Substitutions in an antibody Fv against a SPOR domain-containing protein

The target was a SPOR domain-containing protein from Roseobacteraceae.

Target sequence: MTPQKRIPLSLLGAATGLILASLATGAQAACYVEFKAKKDNPLQLFHEVVRIEGPCTQANARAQLQQRLARQGITLLKVMSVRDE

Starting antibody, heavy and light variable domains, each numbered sequentially from its first residue: VH: QVQLQESGPGLVAPSQSLSITCTVSGFSLTSYDVNWVRQPPGKGLEWLGMITPSGSTYYNSALKSRLSISKDNSKSQVFLKMNSLHTDDTARYYCARDLQDILDYWGQGTTLTVSS VL: DIVLTQSPASLSASVGETVTITCRASGNDEPDIAWYQQKQGKSPQLLVYYDEYLYDGVPSRFSGSGSGTQYSLKINSLQPDDFGSYYCQHTKKGITTFGGGTKLEIK

Predicted complex (target, then binder):
Amino acid sequence: MTPQKRIPLSLLGAATGLILASLATGAQAACYVEFKAKKDNPLQLFHEVVRIEGPCTQANARAQLQQRLARQGITLLKVMSVRDE
Amino acid sequence: QVQLQESGPGLVAPSQSLSITCTVSGFSLTSYDVNWVRQPPGKGLEWLGMITPSGSTYYNSALKSRLSISKDNSKSQVFLKMNSLHTDDTARYYCARDLQDILDYWGQGTTLTVSS
Amino acid sequence: DIVLTQSPASLSASVGETVTITCRASGNDEPDIAWYQQKQGKSPQLLVYYDEYLYDGVPSRFSGSGSGTQYSLKINSLQPDDFGSYYCQHTKKGITTFGGGTKLEIK
């Protein structure tokens, strides 16, 4: 009994979605990005791992994170790694 | 205001043990790592070890057999203990706050002299 | 374990000069270098973090740069208050390493 799979992307949007998800034969890989960021006044530093959507690349990670963090007043400093899991 | 202040015995004989206390204010020991760093007279900085919010400890590998770092969160105190002192342990001892791998606030330091 | 090698170990310069201090990392991992200033008889103070970002209140005549294994602290237009010792620093997996230091003296 090893329910190791997650169904993260389109999970549970519909009432019957769990049944359709259990019939799917493929699993979508998740893309995780390790990054460093800051927020000033006062200085706060962030070193986090988050999930992103779309291609698992440095370029997509930077673009997506920069946009998400900027909405919170947080400046992306460095994408440390991207990994496809 | 973030502050750290070290206090210790000043003078200790060789082979005895050192105990230094770092008292912090303006931040919680449940939120920040604290590091210990020493500086022999006229020499550079030597990292000794650190303690995390959860109480995990990391040590300079050359010294770890003689070092112990602990804390009391409710008293806002971090403790450094060092056994089997030698004259080479003569130094100024600092504690410093760790903000994501950078040491943004330092205490004034306390001098330890190890002498017969 | 990363070893940080600073050079020069000491240097003399005049007010108004520009100096560069270097820090070389021995490992394969890209370090995030911090720089500290220690004036005679005082505690170290953070100047630069994550290679290039100035800590609050640090004058813009200080700058950090570098990549890979080579990192530098540049001080433009030296002021009397800039004389003292400088240290680079890196932390990996909870283990902190300092460079050997550079003593900057007035000529």

Nothing here was measured: the structures were computed, and the effect of each substitution was inferred from how a structure prediction model scored the resulting interface.

1. The first mutant carried heavy leucine 99 to isoleucine, in CDR-H3, and light tyrosine 53 to valine, in CDR-L2. It was inferior to the starting antibody by the score, so the starting antibody remained the parent. Heavy Leu99 had packed on target Leu43 and Leu45, and Ile99 still did. Light Tyr53 had packed on target Leu77, and Val53 kept that contact with a smaller, non-aromatic side chain. The binder also shifted, moving light Asp56 away from the like charge of target Asp40. The listed contacts survived, so they do not account for the loss.

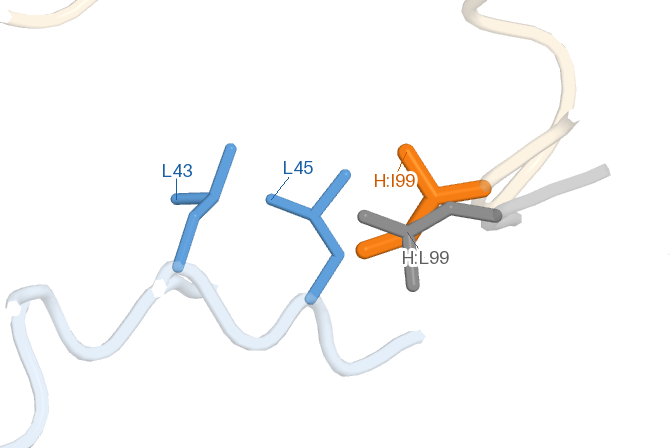
Close-up of heavy leucine 99 to isoleucine with target Leu43 and Leu45; the old side chain is gray, the new one orange and the target's residues blue. Here and below, any dashes link polar atoms that lie close in one sampled model; some don't hold up in repeat predictions, and the text doesn't count them.

2. The next mutant combined two CDR-H3 substitutions, heavy glutamine 100 to lysine and heavy leucine 103 to phenylalanine. Predicted affinity was essentially unchanged, and the parent stayed as it was. Heavy Gln100 had packed on target Leu45; Lys100 packed on Leu45 and also on target Gln4, in a slightly different pose. Position 103 had no steady contact with the target either before or after. The extra contact with Gln4 brought no visible benefit, possibly because a lysine gains little from an uncharged neighbor.

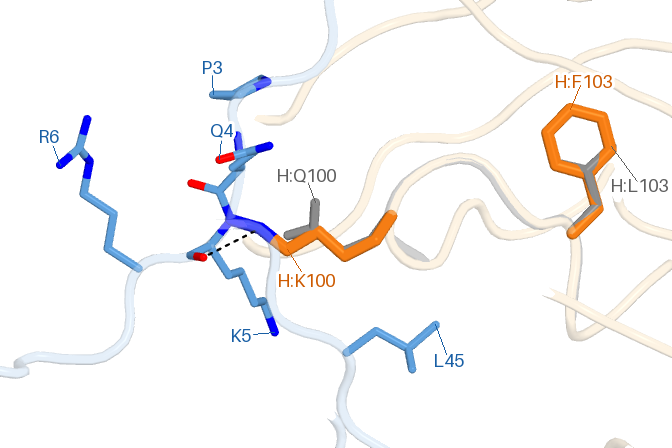
Close-up of heavy glutamine 100 to lysine and heavy leucine 103 to phenylalanine, the old binder laid onto the new pose, with target Pro3, Gln4, Lys5, Arg6 and Leu45.

3. Two CDR-L2 tyrosines were replaced next: light tyrosine 50 to glutamine and light tyrosine 55 to leucine. This mutant was predicted to bind worse than the parent, which was kept. Light Tyr50 had packed on target Lys36, Leu45 and Leu77, whereas Gln50 only grazed them. Light Tyr55 had packed on target Leu43, and Leu55 made just slight contact there. In the shifted pose heavy Gln100 gained a hydrogen bond to the backbone of target Leu45, but heavy Leu99 no longer packed on Leu45 and light Asp32 lost its salt bridge with target Lys78. The likely reason is the loss of two aromatic rings from a leucine-rich surface.

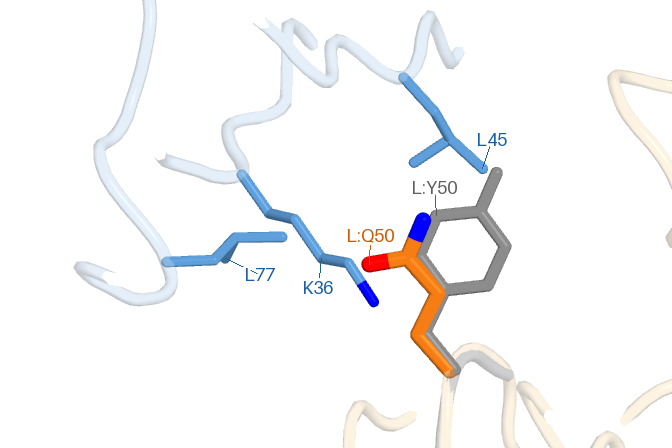
Close-up of light tyrosine 50 to glutamine, the old binder laid onto the new pose, with target Lys36, Leu45 and Leu77.

4. Here light aspartate 32 to arginine, in CDR-L1, was paired with light tyrosine 55 to phenylalanine, in CDR-L2. The predicted effect was strongly negative, and the parent was retained. Light Asp32 had formed salt bridges with target Lys36 and Lys78 and had packed on Lys36; light Tyr55 had packed on target Leu43. The model could not settle on a reliable placement for the mutant, so its new contacts cannot be read. Arginine would put a positive charge where two target lysines had been paired with a negative one, which probably contributed.

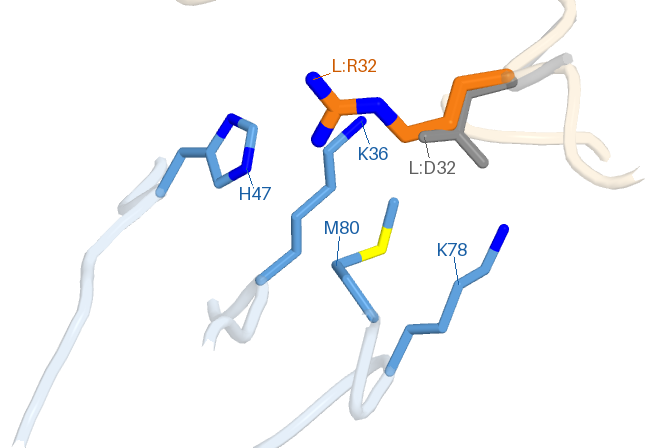
Close-up of light aspartate 32 to arginine, the variant laid onto the earlier design's pose, with target Lys36, His47, Lys78 and Met80.

5. Two neighboring light-chain residues changed together, tyrosine 49 to isoleucine in the framework and tyrosine 50 to phenylalanine in CDR-L2. By the score the mutant was inferior, and the parent did not change. Light Tyr49 had lightly touched target Lys38, Leu43 and Leu45; Ile49 packed on Leu43 alone. Phe50 still packed on target Lys36 and Leu77 but lost Leu45. As the pose moved, light Tyr53 packed on target Lys38 and Thr75, and light Asp56 made a hydrogen bond to the backbone of target Leu43. These gains evidently did not compensate, perhaps because less of Leu45 was covered.

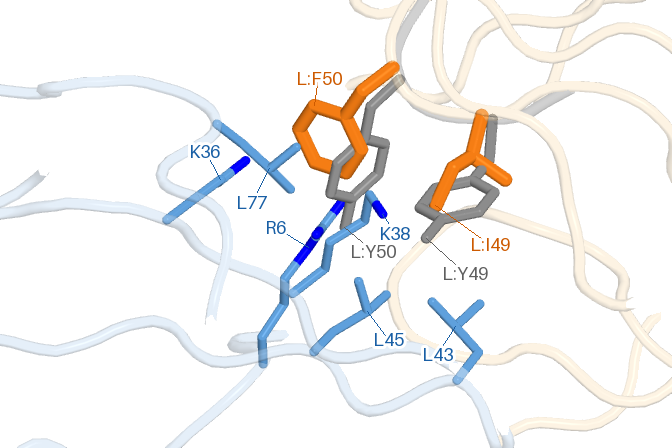
Close-up of light tyrosine 49 to isoleucine and light tyrosine 50 to phenylalanine, the old binder laid onto the new pose, with target Arg6, Lys36, Lys38, Leu43, Leu45 and Leu77.

6. In this mutant heavy leucine 99 to tyrosine, in CDR-H3, accompanied light tyrosine 55 to leucine, in CDR-L2. The result was a predicted loss, so the same parent went forward. Heavy Leu99 had packed on target Leu43 and Leu45; Tyr99 packed on Leu45 and added a hydrogen bond to its backbone, but no longer packed on Leu43. Light Leu55 made only slight contact with Leu43, where Tyr55 had packed. Heavy Gln100 also gained a hydrogen bond to the backbone of Leu45. The new polar contacts may not have repaid the nonpolar cover lost over Leu43.

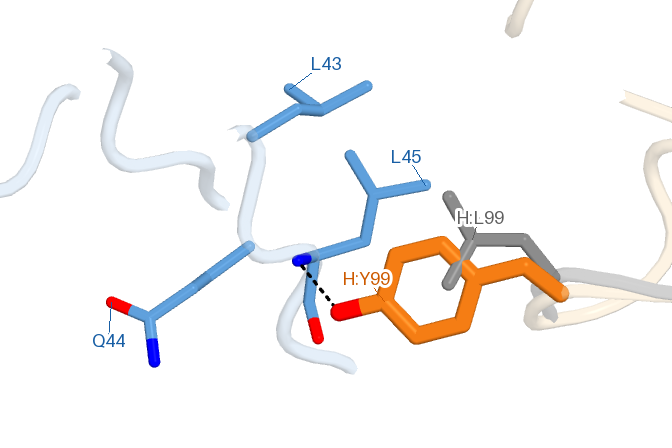
Close-up of heavy leucine 99 to tyrosine, the old binder laid onto the new pose, with target Leu43, Gln44 and Leu45.

7. Light tyrosine 49 to asparagine, in the framework, was combined with light tyrosine 50 to phenylalanine, in CDR-L2. This mutant was predicted to bind far worse, and the parent held. Light Tyr49 had lightly touched target Lys38, Leu43 and Leu45, while light Tyr50 had packed on target Lys36, Leu45 and Leu77. No dependable arrangement was predicted for the mutant, leaving its contacts unknown. Asparagine is small and polar, so it would be a poor match for the two leucines near position 49.

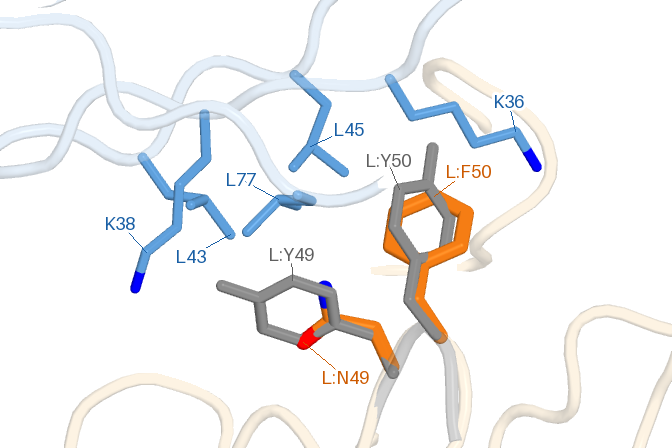
Close-up of light tyrosine 49 to asparagine and light tyrosine 50 to phenylalanine, the variant laid onto the earlier design's pose, with target Lys36, Lys38, Leu43, Leu45 and Leu77.

8. The substitutions here were light glutamate 30 to isoleucine, in CDR-L1, and light aspartate 51 to threonine, in CDR-L2. The mutant was superior by the score and became the new parent. Position 30 had no steady target contact before or after. Light Asp51 had formed a salt bridge with target Lys78, and Thr51 barely reached that lysine. With the pose shifted, light Glu52 formed a salt bridge with Lys78 instead, and the backbone of light Tyr50 hydrogen-bonded to the same residue. Lys78 therefore kept acidic partners, which may be why losing Asp51 was tolerated; the gain cannot be assigned to either substitution.

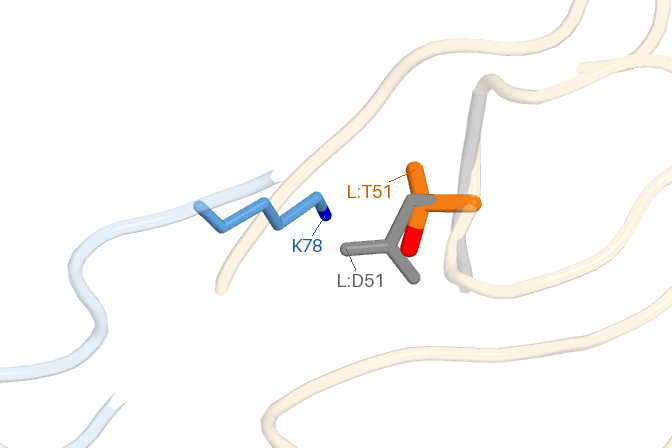
Close-up of light aspartate 51 to threonine, the old binder laid onto the new pose, with target Lys78.

9. From that parent, light aspartate 32 to glycine, in CDR-L1, was made with light threonine 51 to arginine, in CDR-L2. Predicted affinity was much lower, and the parent was kept. Light Asp32 had held salt bridges with target Lys36 and Lys78; Gly32 had no steady contact, and neither did Arg51. The pose shifted, and light Tyr50 lost its packing on Lys36 and its backbone hydrogen bond to Lys78. Light Tyr49 exchanged target Leu45 for Lys38, while heavy Gln100 and light Asp56 gained hydrogen bonds to the backbones of target Leu45 and Asn41. Removing a negative charge that faced two lysines is a plausible cause.

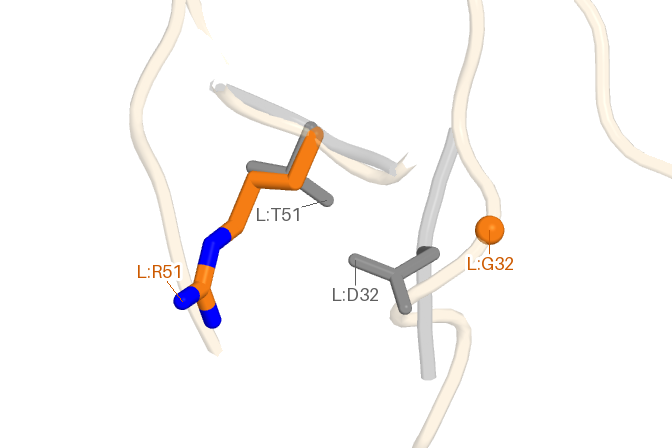
Close-up of light aspartate 32 to glycine and light threonine 51 to arginine, the old binder laid onto the new pose, with no target residue close enough to be drawn.

10. Two heavy-chain substitutions followed, proline 53 to valine in CDR-H2 and glutamine 100 to lysine in CDR-H3. The mutant was predicted to bind better and replaced the parent. Position 53 had no steady target contact with either residue. Heavy Gln100 had packed on target Lys5 and Leu45, and Lys100 packed on Leu45 only. One contact fewer does not explain a gain, and the pair leaves open which substitution mattered. The same lysine had made no difference in the starting antibody, alongside another substitution.

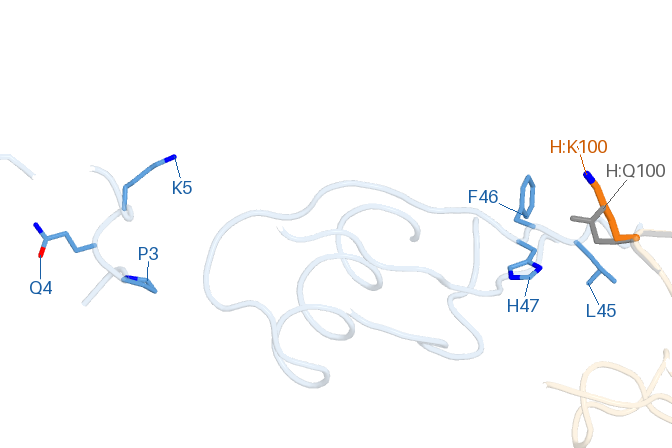
Close-up of heavy glutamine 100 to lysine, with target Pro3, Gln4, Lys5, Leu45, Phe46 and His47.

11. Light tyrosine 50 to leucine and light tyrosine 53 to phenylalanine, both in CDR-L2, were tried together. There was a large predicted loss, and the parent stayed in place. Light Tyr50 had packed on target Lys36, Leu45 and Leu77; Leu50 kept Lys36 and Leu77 but not Leu45. Light Tyr53 had packed on Leu77 and hydrogen-bonded to its backbone, and Phe53 kept only the packing. Light Tyr49 also lost its packing on target Leu43 and Leu45, while the backbone of light Pro31 gained a hydrogen bond to target Lys78. Phenylalanine lacks the hydroxyl of tyrosine, which fits the lost bond at position 53.

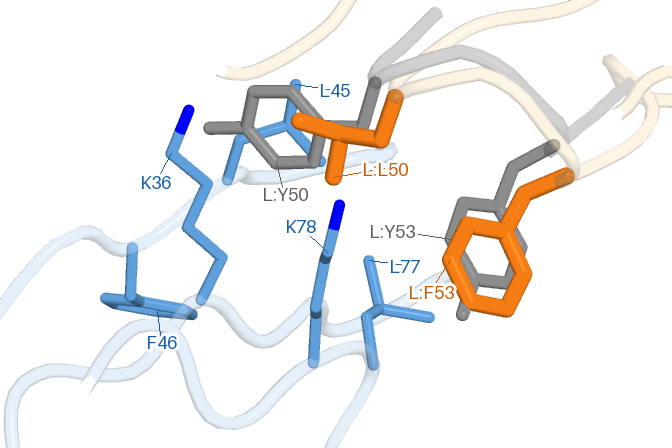
Close-up of light tyrosine 50 to leucine and light tyrosine 53 to phenylalanine, with target Lys36, Leu45, Phe46, Leu77 and Lys78.

12. The next pair was light tyrosine 49 to phenylalanine, in the framework, and light threonine 51 to isoleucine, in CDR-L2. By the score this mutant was far inferior, and the parent was unchanged. Light Tyr49 had packed on target Leu43 and Leu45; Phe49 kept both and added Lys38. Thr51 had barely touched target Lys78, and Ile51 had no steady contact. The pose shifted and light Asp32 lost its salt bridge with Lys78. That lost charge pairing may explain part of the drop, since the packing at position 49 was preserved.

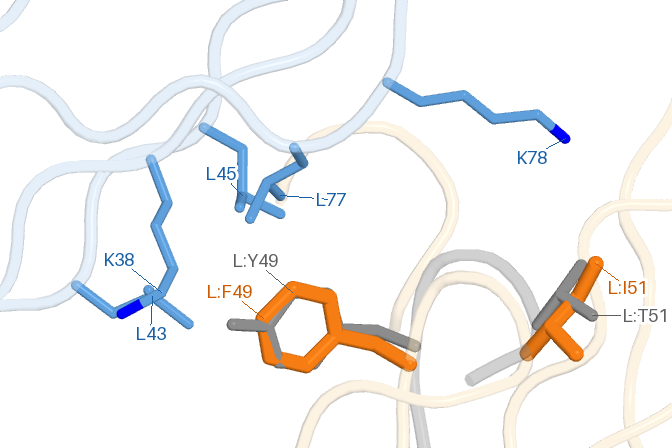
Close-up of light tyrosine 49 to phenylalanine and light threonine 51 to isoleucine, with target Lys38, Leu43, Leu45, Leu77 and Lys78.

13. Light aspartate 32 to glycine, in CDR-L1, then appeared with light tyrosine 49 to valine, in the framework. The predicted effect was strongly negative, so the parent remained. Light Asp32 had formed salt bridges with target Lys36 and Lys78, and light Tyr49 had packed on target Leu43 and Leu45. The mutant's placement was too uncertain to show what replaced these contacts. Glycine cannot supply the missing charge, and valine offers a much smaller surface than tyrosine; either could have contributed.

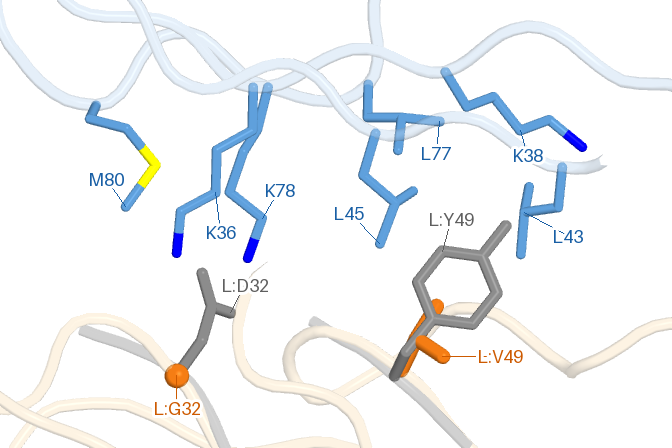
Close-up of light aspartate 32 to glycine and light tyrosine 49 to valine, the variant laid onto the earlier design's pose, with target Lys36, Lys38, Leu43, Leu45, Leu77, Lys78 and Met80.

14. Two CDR-H3 residues were substituted, heavy lysine 100 to valine and heavy isoleucine 102 to asparagine. This gave a predicted gain, and the mutant became the parent. Heavy Lys100 had packed on target Leu45, and Val100 did the same. Heavy Ile102 had also packed on Leu45, but Asn102 barely met it. Valine is nonpolar like the leucine it faces, which may favor it over lysine; the substitutions were not separated, however, so the share of each is unknown.

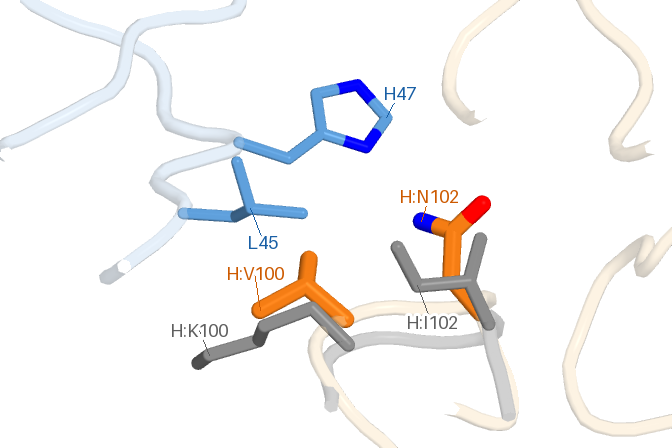
Close-up of heavy lysine 100 to valine and heavy isoleucine 102 to asparagine, with target Leu45 and His47.

15. Light aspartate 32 to glycine, in CDR-L1, was next joined to light tyrosine 53 to phenylalanine, in CDR-L2. The mutant was predicted to bind much worse, and the parent was kept. Gly32 made no steady contact in place of the salt bridges from Asp32 to target Lys36 and Lys78. Phe53 still packed on target Leu77 but lost the hydrogen bond that Tyr53 had made to its backbone. The loss of charge pairing and of a polar contact both fit the result.

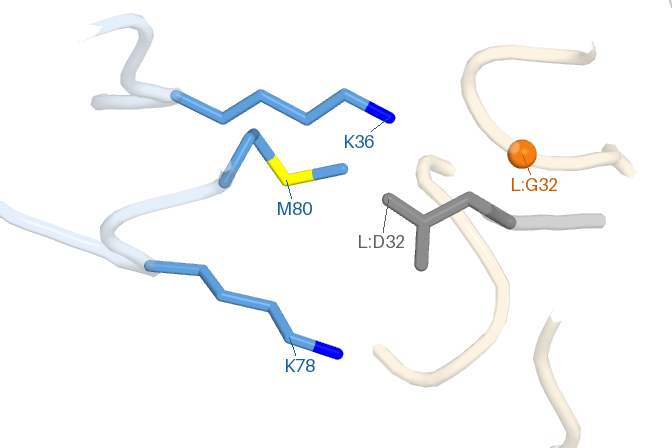
Close-up of light aspartate 32 to glycine, with target Lys36, Lys78 and Met80.

16. Heavy leucine 99 to tyrosine, in CDR-H3, was combined with light aspartate 56 to threonine, in CDR-L2. Predicted affinity fell sharply, and the parent stood. Heavy Leu99 had packed on target Leu43 and Leu45; Tyr99 packed on Gln44 and Leu45 and hydrogen-bonded to the backbone of Leu45. Light Asp56 had sat near the like charge of target Asp40, and Thr56 had no steady contact. The shifted pose brought heavy Val100 onto target His47, light Tyr53 onto Lys38 and a hydrogen bond from the backbone of light Pro31 to Lys78. It cost light Tyr50 its packing on Leu45 and light Tyr53 its hydrogen bond to the backbone of Leu77. Disrupted contacts at these two tyrosines may outweigh the additions.

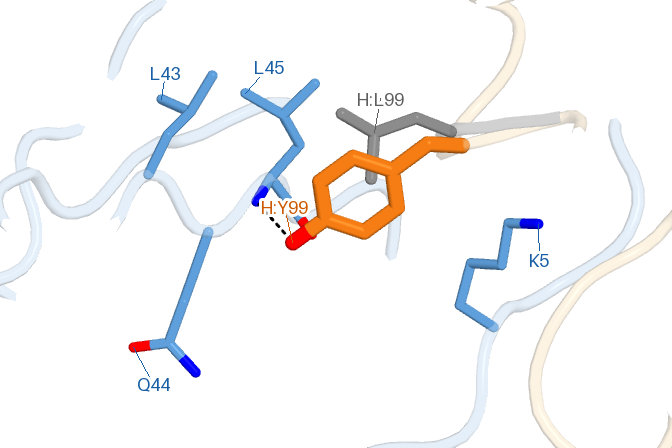
Close-up of heavy leucine 99 to tyrosine, the old binder laid onto the new pose, with target Lys5, Leu43, Gln44 and Leu45.

The best design overall was therefore the mutant from paragraph 14, predicted to bind far better than the starting antibody. It carried heavy Val53, Val100 and Asn102 and light Ile30 and Thr51.

Final antibody, heavy and light variable domains: VH: QVQLQESGPGLVAPSQSLSITCTVSGFSLTSYDVNWVRQPPGKGLEWLGMITVSGSTYYNSALKSRLSISKDNSKSQVFLKMNSLHTDDTARYYCARDLVDNLDYWGQGTTLTVSS VL: DIVLTQSPASLSASVGETVTITCRASGNDIPDIAWYQQKQGKSPQLLVYYTEYLYDGVPSRFSGSGSGTQYSLKINSLQPDDFGSYYCQHTKKGITTFGGGTKLEIK

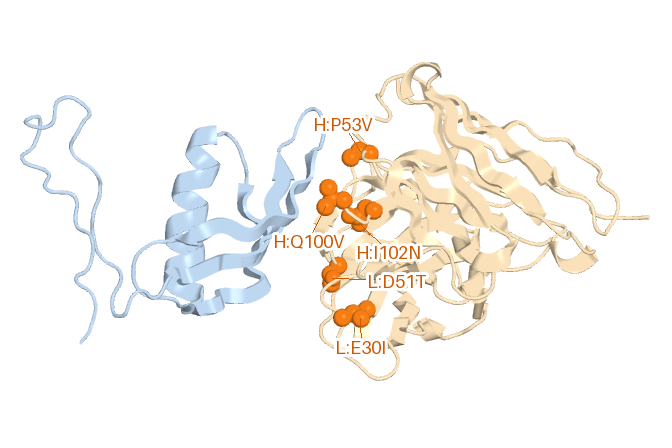
The whole final complex, with the target pale blue, the binder pale orange and the side chains that differ from the start shown as orange spheres.

The predictions favored a binder that covers target Leu43, Leu45 and Leu77 while placing a negative charge beside target Lys36 and Lys78. Light position 32 called for aspartate: arginine and glycine there always came with large predicted losses, though always beside a second substitution. Light positions 49, 50, 53 and 55 favored tyrosine. Every replacement tried at them, phenylalanine included, appeared in a mutant that scored worse, so both the ring and the hydroxyl seem worth keeping, although no tyrosine was tested alone.

In the heavy chain, leucine was the safest choice at position 99, since isoleucine and tyrosine appeared only in inferior mutants. Position 100 was more permissive, and a small nonpolar valine against target Leu45 belonged to the best design. Asparagine at 102 was tolerated there despite its weaker contact. Light position 51 did not need its acid, as threonine was part of a predicted gain, but arginine and isoleucine there accompanied large losses. Light Asp56 is best left alone for now, even beside target Asp40, because its only replacement came with a large loss that heavy Tyr99 may have caused. The main things to avoid are removing or reversing the charge at light 32 and thinning the tyrosine cluster over the leucines.